Engineer: The target is the DUF6924 domain-containing protein from Kineococcus rhizosphaerae, and the binder is a 113-residue nanobody. Both are numbered sequentially along the chains shown here.
Target sequence: MPALPWPPGPSSTEIGFQTLLVRTDFSRPQQWDTLLRALHTPSEEGFVAGFATIDDPQWRDATLEQLTADAPERALIIVADAVTLSSPELAALVIHLAGGSAQQLRVTPAGMWAVENNLFCSNRDWSDFTFAADADGIYRGPT
Starting nanobody: EVQLVESGGGVVQPGGSLRLSCVASRITYRLYRMAWYRQTPGNQRDWLATIQGNDDTYYADSVKGRFTVSRDNAKNTVYLQMNSLRPEDTALYYCRDFAYNYWGQGTLVTVSS

In silico complex, binder last:
Amino acid sequence: MPALPWPPGPSSTEIGFQTLLVRTDFSRPQQWDTLLRALHTPSEEGFVAGFATIDDPQWRDATLEQLTADAPERALIIVADAVTLSSPELAALVIHLAGGSAQQLRVTPAGMWAVENNLFCSNRDWSDFTFAADADGIYRGPT
Amino acid sequence: EVQLVESGGGVVQPGGSLRLSCVASRITYRLYRMAWYRQTPGNQRDWLATIQGNDDTYYADSVKGRFTVSRDNAKNTVYLQMNSLRPEDTALYYCRDFAYNYWGQGTLVTVSS
């Protein structure tokens, strides 16, 4: 399995990390287009997640292990899987790589900017978002 | 400490154009994620445009097709090109850095005949 095409990461003196949006389900092209439009829709205050998009069938049904195999130490992966694209809210699976483990959370497109931006800026810890998730385990953005 | 300085405001006739600039004062500070806002007296600041670190751009519906945000990283400057200006565009214009939540002091744009 080839590695995800991570571009060079920030230096040790720079803030931030890289975020990829990875499509792993190709059976629902209209829902994929809807997800992309939603992720590219800024909040009322102009906030929007930053990511590069990987729309390549070689990643169809990719496992967590395959997605994370060659990831940088600081990385965020937004996965559009079959669960995402079959759901009415299009909640994507967000994988955060920290301390040698892969932390996961389902995040709606409307809430994605809050997760990506605040982790990028080091304003929040991952646990802030898991704590703020709704009872069904989905983070839907700041209230 | 970073200071953001807007400039380029002034008085212009309806249909005219202006280019606003937003410059960071410190050479080691990079403008990664920036946005432009405007404010009229007694109102909240309205978001106008955002430029992301990868140069993706986003616009509020009220300015789409008339305003363009761009960046010159060598000058550590973000621009707002405003075309087809209307009297309702009269406002104080601000830039904002999203990474550290810094604001500039604003530059006034007046559109009047």
């Amino acid at each position: 399995m080839p590695a995800l095409p991570w571009p060079p990461g920030p230096s040790s003196t720079e803030i931030g990390f890289q975020t990829l949006l990875v499509r792993t389900d190709f059976s629902r092209p209209q829902q994929w287009d809807t997800l992309l439009r939603a992720l590219h829709t800024p909040s009322e205050e102009g906030f929007v997640a930053g990511f590069a998009t990987i729309d390549d069938p070689q990643w169809r049904d990719a496992t967590l292990e395959q997605l994370t195999a060659d990831a940088p130490e600081r990385a965020l992966i937004i996965v559009a899987d079959a669960v995402t694209l079959s759901s009415p809210e299009l909640a994507a699976l967000v994988i955060h790589l920290a301390g040698g483990s892969a932390q996961q959370l389902r995040v709606t497109p409307a809430g994605m900017w809050a997760v990506e931006n605040n982790l990028f800026c080091s304003n929040r810890d991952w646990s802030d978002f898991t704590f703020a998730a709704d009872a069904d385990g989905i983070y839907r953005g700041p209230t | 400490e970073v200071q953001l300085v807007e400039s380029g405001g002034g008085v212009v006739q309806p249909g005219g154009s202006l280019r606003l600039s937003c410059v960071a004062s410190r050479i080691t500070y990079r403008l990664y994620r920036m946005a432009w806002y405007r404010q009229t007296p007694g109102n909240q600041r309205d978001w106008l445009a955002t430029i992301q670190g990868n140069d993706d751009t986003y616009y509020a519906d009220s300015v789409k097709g008339r305003f363009t945000v761009s960046r010159d990283n060598a000058k550590n400057t973000v621009y707002l090109q405003m075309n087809s200006l209307r009297p309702e565009d009269t406002a104080l214009y601000y830039c904002r850095d999203f990474a550290y939540n810094y604001w500039g002091q604003g530059t006034l744009v007046t559109v009047s005949s």
How does this starting design sit on the target?

Analyst: Mostly against the target's loop from P42 to G50, with further contacts to a helix carrying E116 and F120. From the binder's CDR1, R33 forms a salt bridge with target E116 and packs on F120. Two framework residues reach the loop: Y37 hydrogen-bonds to the backbone of E45, and W47 packs on P42, E45 and G46. In CDR2, T50 hydrogen-bonds to the backbone of G46, Q52 does the same with V48 and A49 while packing on V48, and Y58 hydrogen-bonds to H40 and packs on H40, P42 and V48. In CDR3, F98 lies on G46 and F47, and Y100 on I15. All of this is modelled: the structures, and every verdict on binding that follows, come from computation, not from the bench.

Engineer: Take R33L first, in CDR1 of the starting design. How does that variant fare?

Analyst: It is predicted to be strongly damaging, so the starting design remains the incumbent. R33 supplies the salt bridge to target E116 and also packs on F120. With leucine there, the model finds no placement it trusts. Leucine is greasy and uncharged, so it could still lie against F120 but cannot pair with the acidic E116; the lost charge is a likely reason.

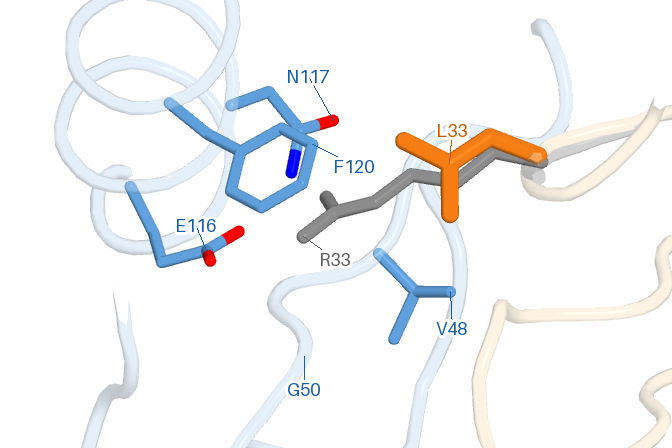
R33L, laid onto the earlier design's pose, with the old side chain in gray, the new one in orange and target residues V48, G50, E116, N117 and F120 in blue. In every panel, a dashed line is a polar contact in that particular model; the text counts only contacts that most of the models share.

Engineer: Next is T50A, in CDR2, again on the starting design.

Analyst: Predicted affinity is far lower, and the incumbent stays. The T50 side chain hydrogen-bonds to the backbone of target G46. Alanine is a little smaller and has no hydroxyl, so it cannot make that bond, which probably contributes to the loss. The variant's own binding pose is too uncertain to read contacts from.

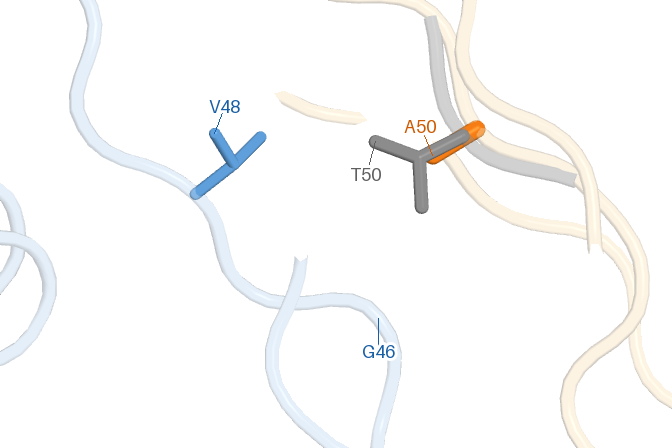
T50A, laid onto the earlier design's pose, with target residues G46 and V48.

Engineer: Further along CDR2 there is Y58N. What does the model say?

Analyst: This variant is far less likely to bind, by the model, and is not carried forward. Y58 does two jobs in the incumbent: it hydrogen-bonds to target H40, and its ring packs on H40, P42 and V48. Asparagine is polar but small and has no ring, so the packing surface is the plainest thing missing. No dependable pose emerges for the variant.

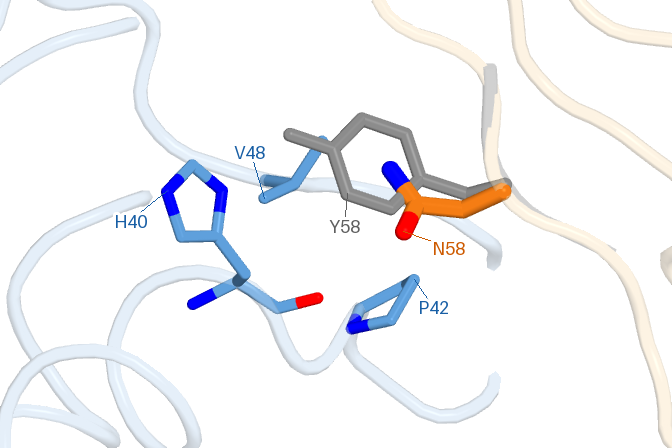
Y58N, laid onto the earlier design's pose, with target residues H40, P42 and V48.

Engineer: And D56G, two positions before it?

Analyst: It underperforms badly in silico, leaving the starting design in place. The contacts don't explain why. D56 only grazes target H40 in the incumbent, too little to account for so large a drop. The substitution removes a negative charge and a side chain, but which of those matters, if either, can't be told from a variant whose placement the model doubts.

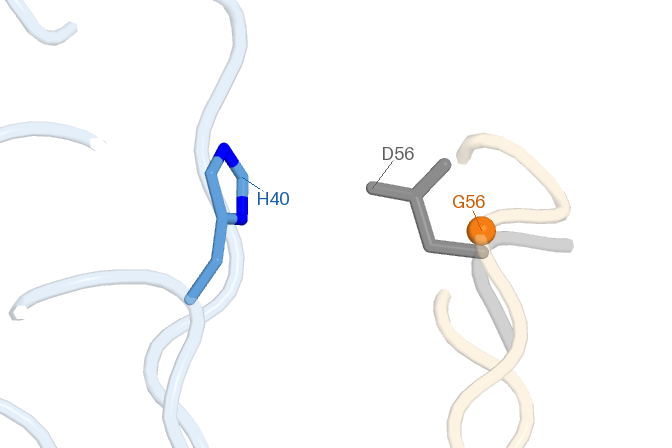
D56G, with target residue H40.

Engineer: Now CDR3. R96K keeps the positive charge; where does it land?

Analyst: The substitution is predicted to destabilize the complex severely, so the incumbent is unchanged. R96 makes only slight contact with target F47 here, and lysine is also long and positively charged. Neither the lost contact nor the charge accounts for the result, and the variant yields no trustworthy interface to compare. The cause stays open.

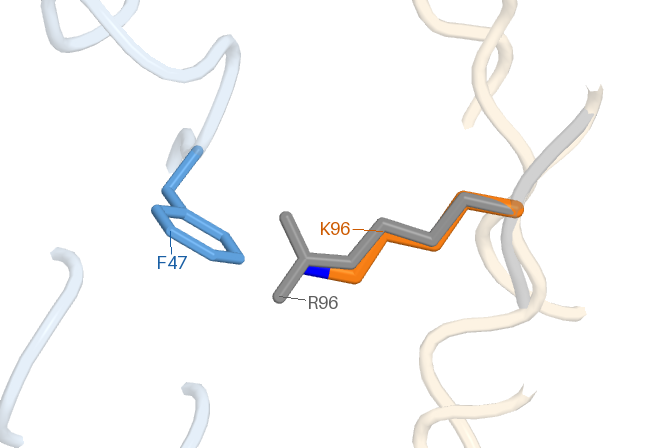
R96K, laid onto the earlier design's pose, with target residue F47.

Engineer: Back at position 58, how about Y58A?

Analyst: Far worse than the incumbent, by prediction, and set aside. Alanine takes away both the hydrogen bond to target H40 and the ring that covers H40, P42 and V48. Along with Y58N, this suggests the site needs a substantial side chain, though neither variant separates the ring's share from the hydrogen bond's. Once more the model commits to no pose.

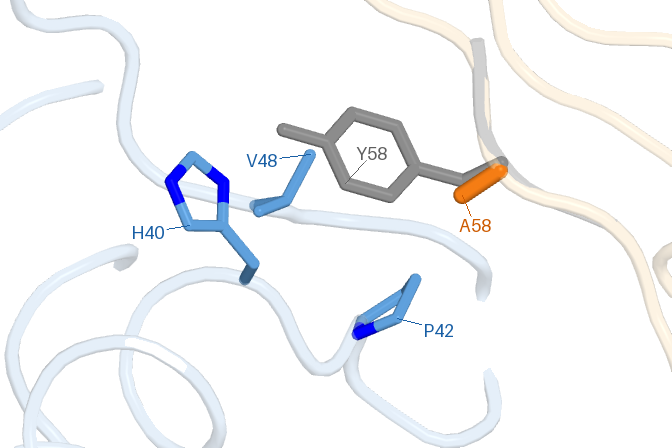
Y58A, laid onto the earlier design's pose, with target residues H40, P42 and V48.

Engineer: F98L trades an aromatic for a smaller aliphatic in CDR3. Outcome?

Analyst: This variant far outperforms the starting design in silico and becomes the incumbent. F98 packs on target G46 and F47; L98 keeps F47 but loses G46. A gain this large alongside fewer listed contacts isn't explained by the contacts themselves. One cautious inference is that leucine, being smaller, fits beside F47 with less crowding while staying hydrophobic. From here on, substitutions are made on the design carrying L98.

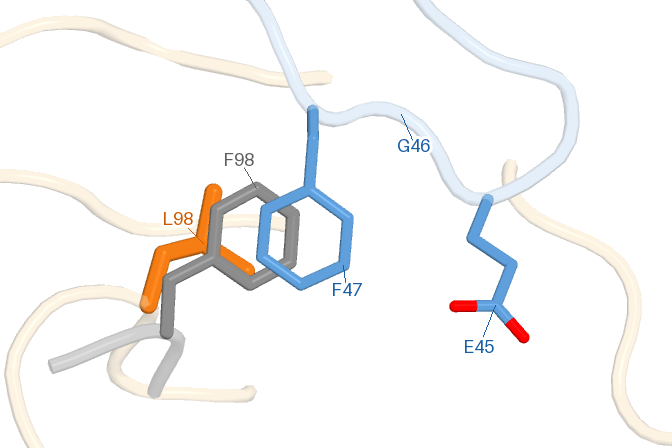
F98L, with target residues E45, G46 and F47.

Engineer: On that new incumbent, Y32P in CDR1.

Analyst: It is predicted to be heavily damaging, and the F98L design stands. Y32 packs on target F120, while P32 holds no steady contact with the target. Y29 of the binder picks up packing on target E14, but that doesn't make up for the change. Proline has no aromatic ring to set against F120, and it also restricts the backbone, so either effect could be at work.

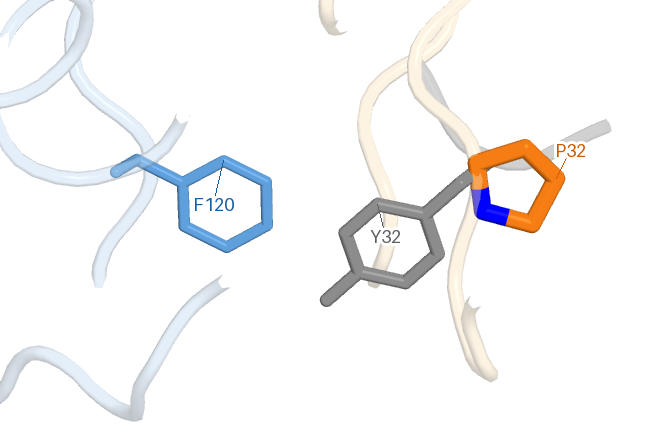
Y32P, with target residue F120.

Engineer: Y58M puts a long hydrophobic chain at position 58. Does the model accept it?

Analyst: No; predicted affinity falls far below the incumbent's. Methionine has the bulk that asparagine and alanine lack, and it is hydrophobic, yet it has neither an aromatic ring nor a hydroxyl. Tyrosine's hydrogen bond to target H40 therefore has no obvious replacement. Bulk alone doesn't seem to be enough here, though with no reliable pose that remains an inference.

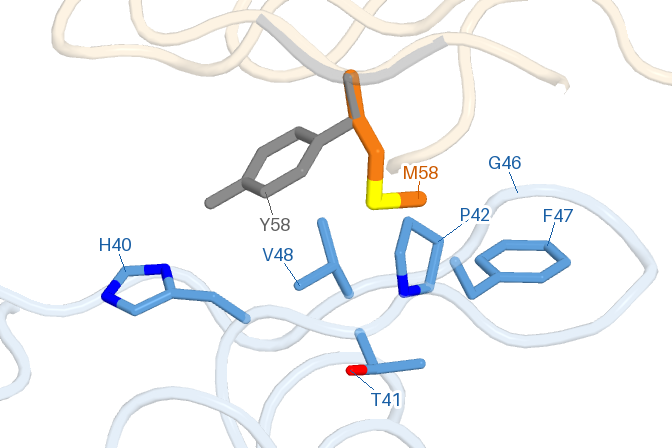
Y58M, laid onto the earlier design's pose, with target residues H40, T41, P42, G46, F47 and V48.

Engineer: T50Q offers a polar side chain where alanine had none. What happens?

Analyst: The variant is much less likely to bind, by the model, so the incumbent holds. Glutamine can hydrogen-bond in principle, as T50 does with the backbone of target G46, but it is considerably longer. With T50A also failing, a fair reading is that this spot wants a side chain both polar and compact. The model gives no firm interface for glutamine to test that against.

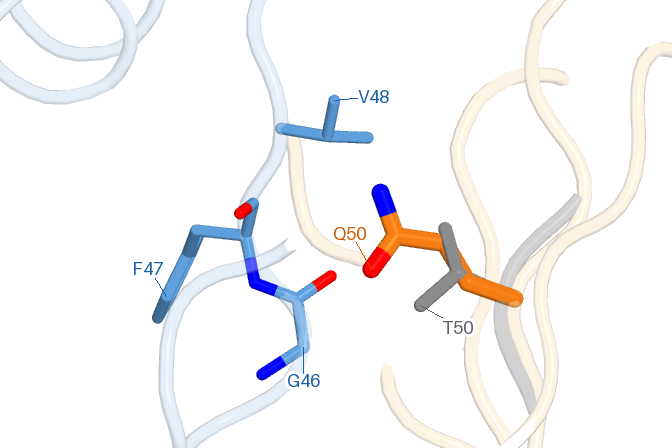
T50Q, laid onto the earlier design's pose, with target residues G46, F47 and V48.

Engineer: R96L, then, on the same F98L incumbent.

Analyst: It is predicted to weaken the complex greatly and isn't kept. In this incumbent, R96 packs on target F47 more fully than it did in the starting design. Leucine could in principle touch F47 too, but it is shorter and has no charge. Since R96K fails while keeping the charge, charge alone can't be what makes arginine suitable, and the uncertain pose adds no further clue.

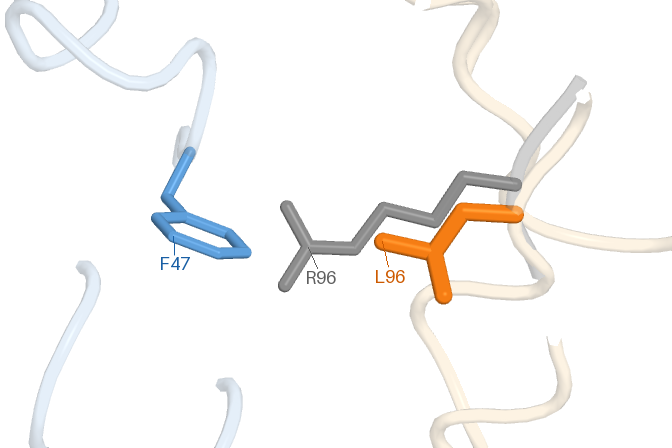
R96L, on the design carrying L98, with target residue F47.

Engineer: Consider Q52R, in CDR2.

Analyst: A large drop in predicted binding, and the incumbent remains. Q52 uses its side chain to hydrogen-bond to the backbone of target V48 and A49, and it packs on V48. Arginine is also able to hydrogen-bond, but it is bigger and brings a positive charge. That extra size or charge may suit this closely contacted loop poorly; the variant's pose is too unsure to say which.

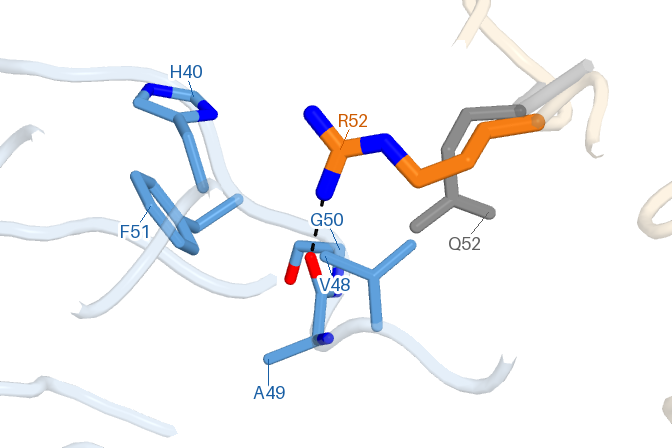
Q52R, with target residues H40, V48, A49, G50 and F51.

Engineer: Y58T keeps a hydroxyl at position 58. Is that sufficient?

Analyst: Not by the model, which places it far behind the incumbent. Threonine has a hydroxyl but is small and lacks the ring that packs on target H40, P42 and V48. Asparagine, alanine, methionine and threonine each drop some part of what tyrosine offers, and all four fail. The simplest inference is that ring and hydroxyl are needed together, though no confident variant pose confirms it.

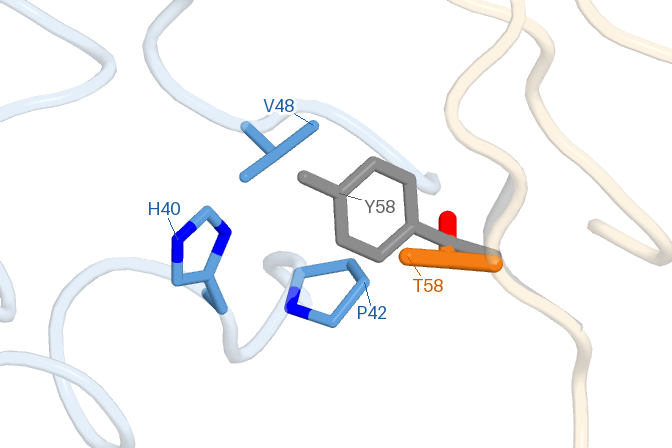
Y58T, laid onto the earlier design's pose, with target residues H40, P42 and V48.

Engineer: R33W places a large aromatic in CDR1, near target F120. Verdict?

Analyst: The substitution is predicted to be severely damaging, and the F98L design is retained. Tryptophan could offer an aromatic surface to target F120 but, like leucine before it, has no positive charge to pair with E116. Both failures at position 33 fit the idea that the salt bridge matters. Tryptophan's bulk could add to the problem, and the model settles on no pose that would show it.

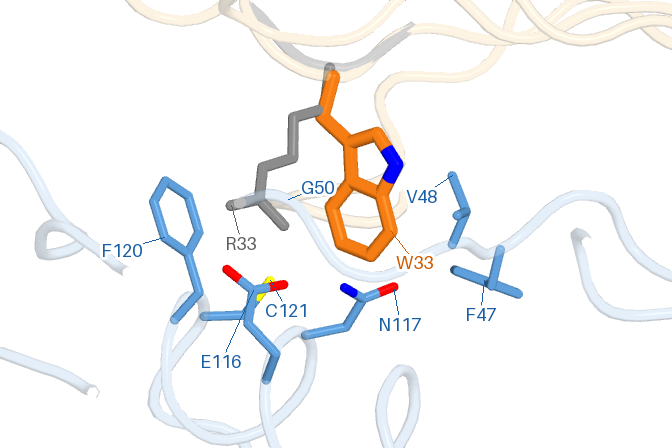
R33W, laid onto the earlier design's pose, with target residues F47, V48, G50, E116, N117, F120 and C121.

Engineer: N54Y, in CDR2, swaps a small polar residue for a large aromatic.

Analyst: It is predicted to be advantageous, a clear gain though not described as a large one, and it becomes the incumbent. The new side chain doesn't account for this directly: N54 only brushes target F51, and Y54 has no lasting contact with the target at all. What does change is elsewhere, where binder R33 now also packs on target N117. That may be part of the benefit, but the link is unproven. The incumbent now carries L98 and Y54.

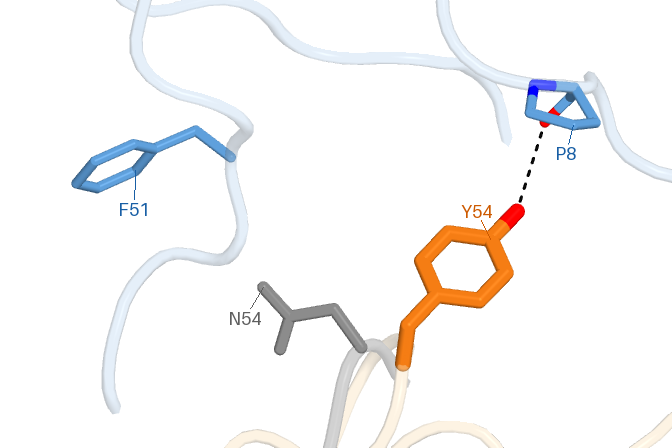
N54Y, with target residues P8 and F51.

Engineer: With Y54 in place, L98F returns phenylalanine to position 98. Result?

Analyst: It underperforms by a wide margin in silico, so L98 stays. F98 still packs on target F47, just as L98 does, so that contact can't explain the drop. The visible loss is next door: the backbone of binder A99 gives up its hydrogen bond to target N123. Perhaps the bulkier ring disturbs this stretch of CDR3. The result agrees with the earlier gain from F98L.

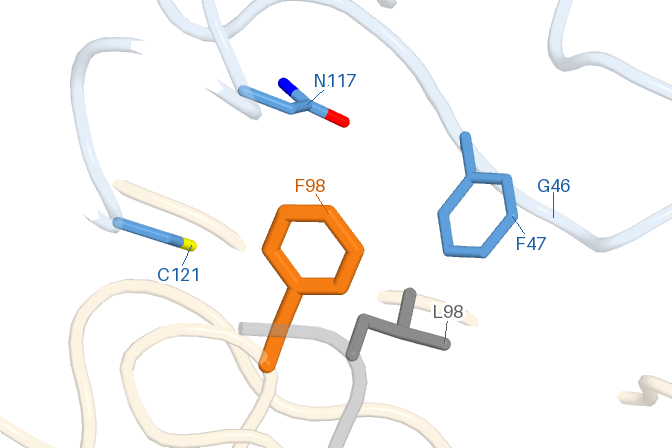
L98F, with target residues G46, F47, N117 and C121.

Engineer: And R96L again, now on the design with both L98 and Y54?

Analyst: Predicted affinity is much lower here too, and the incumbent is unchanged. This time there are contacts to compare. R96 packs on target F47, whereas L96 has no steady contact. Two others vanish as well: R33 packing on target N117, and the hydrogen bond from the A99 backbone to target N123. The shorter, uncharged leucine seems unable to replace arginine, with effects beyond its own position.

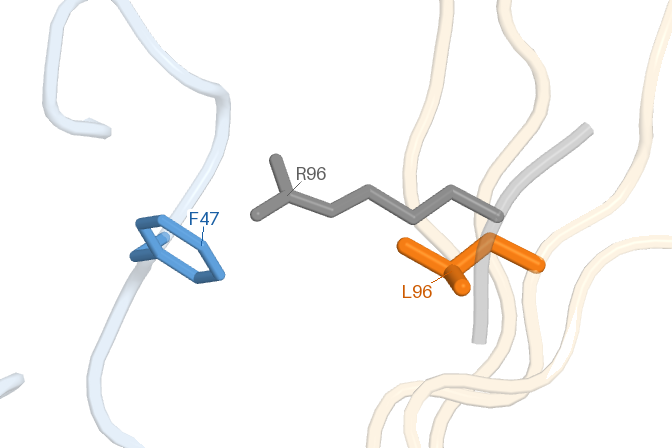
R96L, on the design carrying L98 and Y54, with target residue F47.

Engineer: Which design stands at the end, and what holds it in place?

Analyst: The best is the starting nanobody with F98L + N54Y, predicted to bind far better than the original.
Final nanobody: EVQLVESGGGVVQPGGSLRLSCVASRITYRLYRMAWYRQTPGNQRDWLATIQGYDDTYYADSVKGRFTVSRDNAKNTVYLQMNSLRPEDTALYYCRDLAYNYWGQGTLVTVSS
Its modelled interface is confident. The contacts of Y37, W47, T50 and Y58 persist from the start, Q52 keeps its hydrogen bonds, and Y100 still packs on target I15. R33 pairs with E116 and both hydrogen-bonds to and packs on N117. R30 forms a salt bridge with target E14, Y32 packs on F120, R96 and L98 pack on F47, and the A99 backbone hydrogen-bonds to N123.

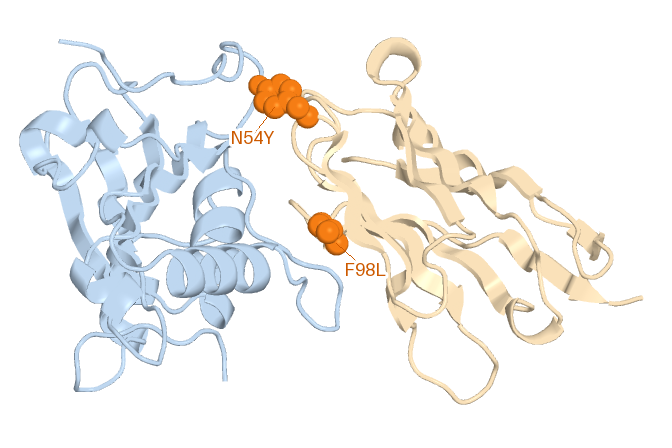
The whole final complex, with the target in pale blue, the binder in pale orange and the side chains that differ from the start as orange spheres.

Engineer: So what does this target want from a binder?

Analyst: The predictions favor a positive charge at binder position 33, facing target E116; leucine and tryptophan both fail there. Position 58 favors tyrosine, whose ring and hydroxyl serve H40, P42 and V48 together, and no partial substitute tried is tolerated. Position 50 favors something small and polar for the backbone of G46, and position 52 favors glutamine over arginine beside V48 and A49.

In CDR3, the predictions favor leucine over phenylalanine at 98, tested in both directions, and arginine at 96 against F47, where even lysine fails. An aromatic at 32 suits F120, though proline is the only alternative tried. Tyrosine at 54 helps without touching the target, and glycine at 56 hurts, both for reasons the contacts leave open.

What to avoid, then, is removing the charge at 33, trimming the ring at 58, lengthening the side chain at 50, or adding bulk at 98. W47, Y37 and Y100 make contacts throughout the confident designs but were never varied, so their importance is presumed, not tested.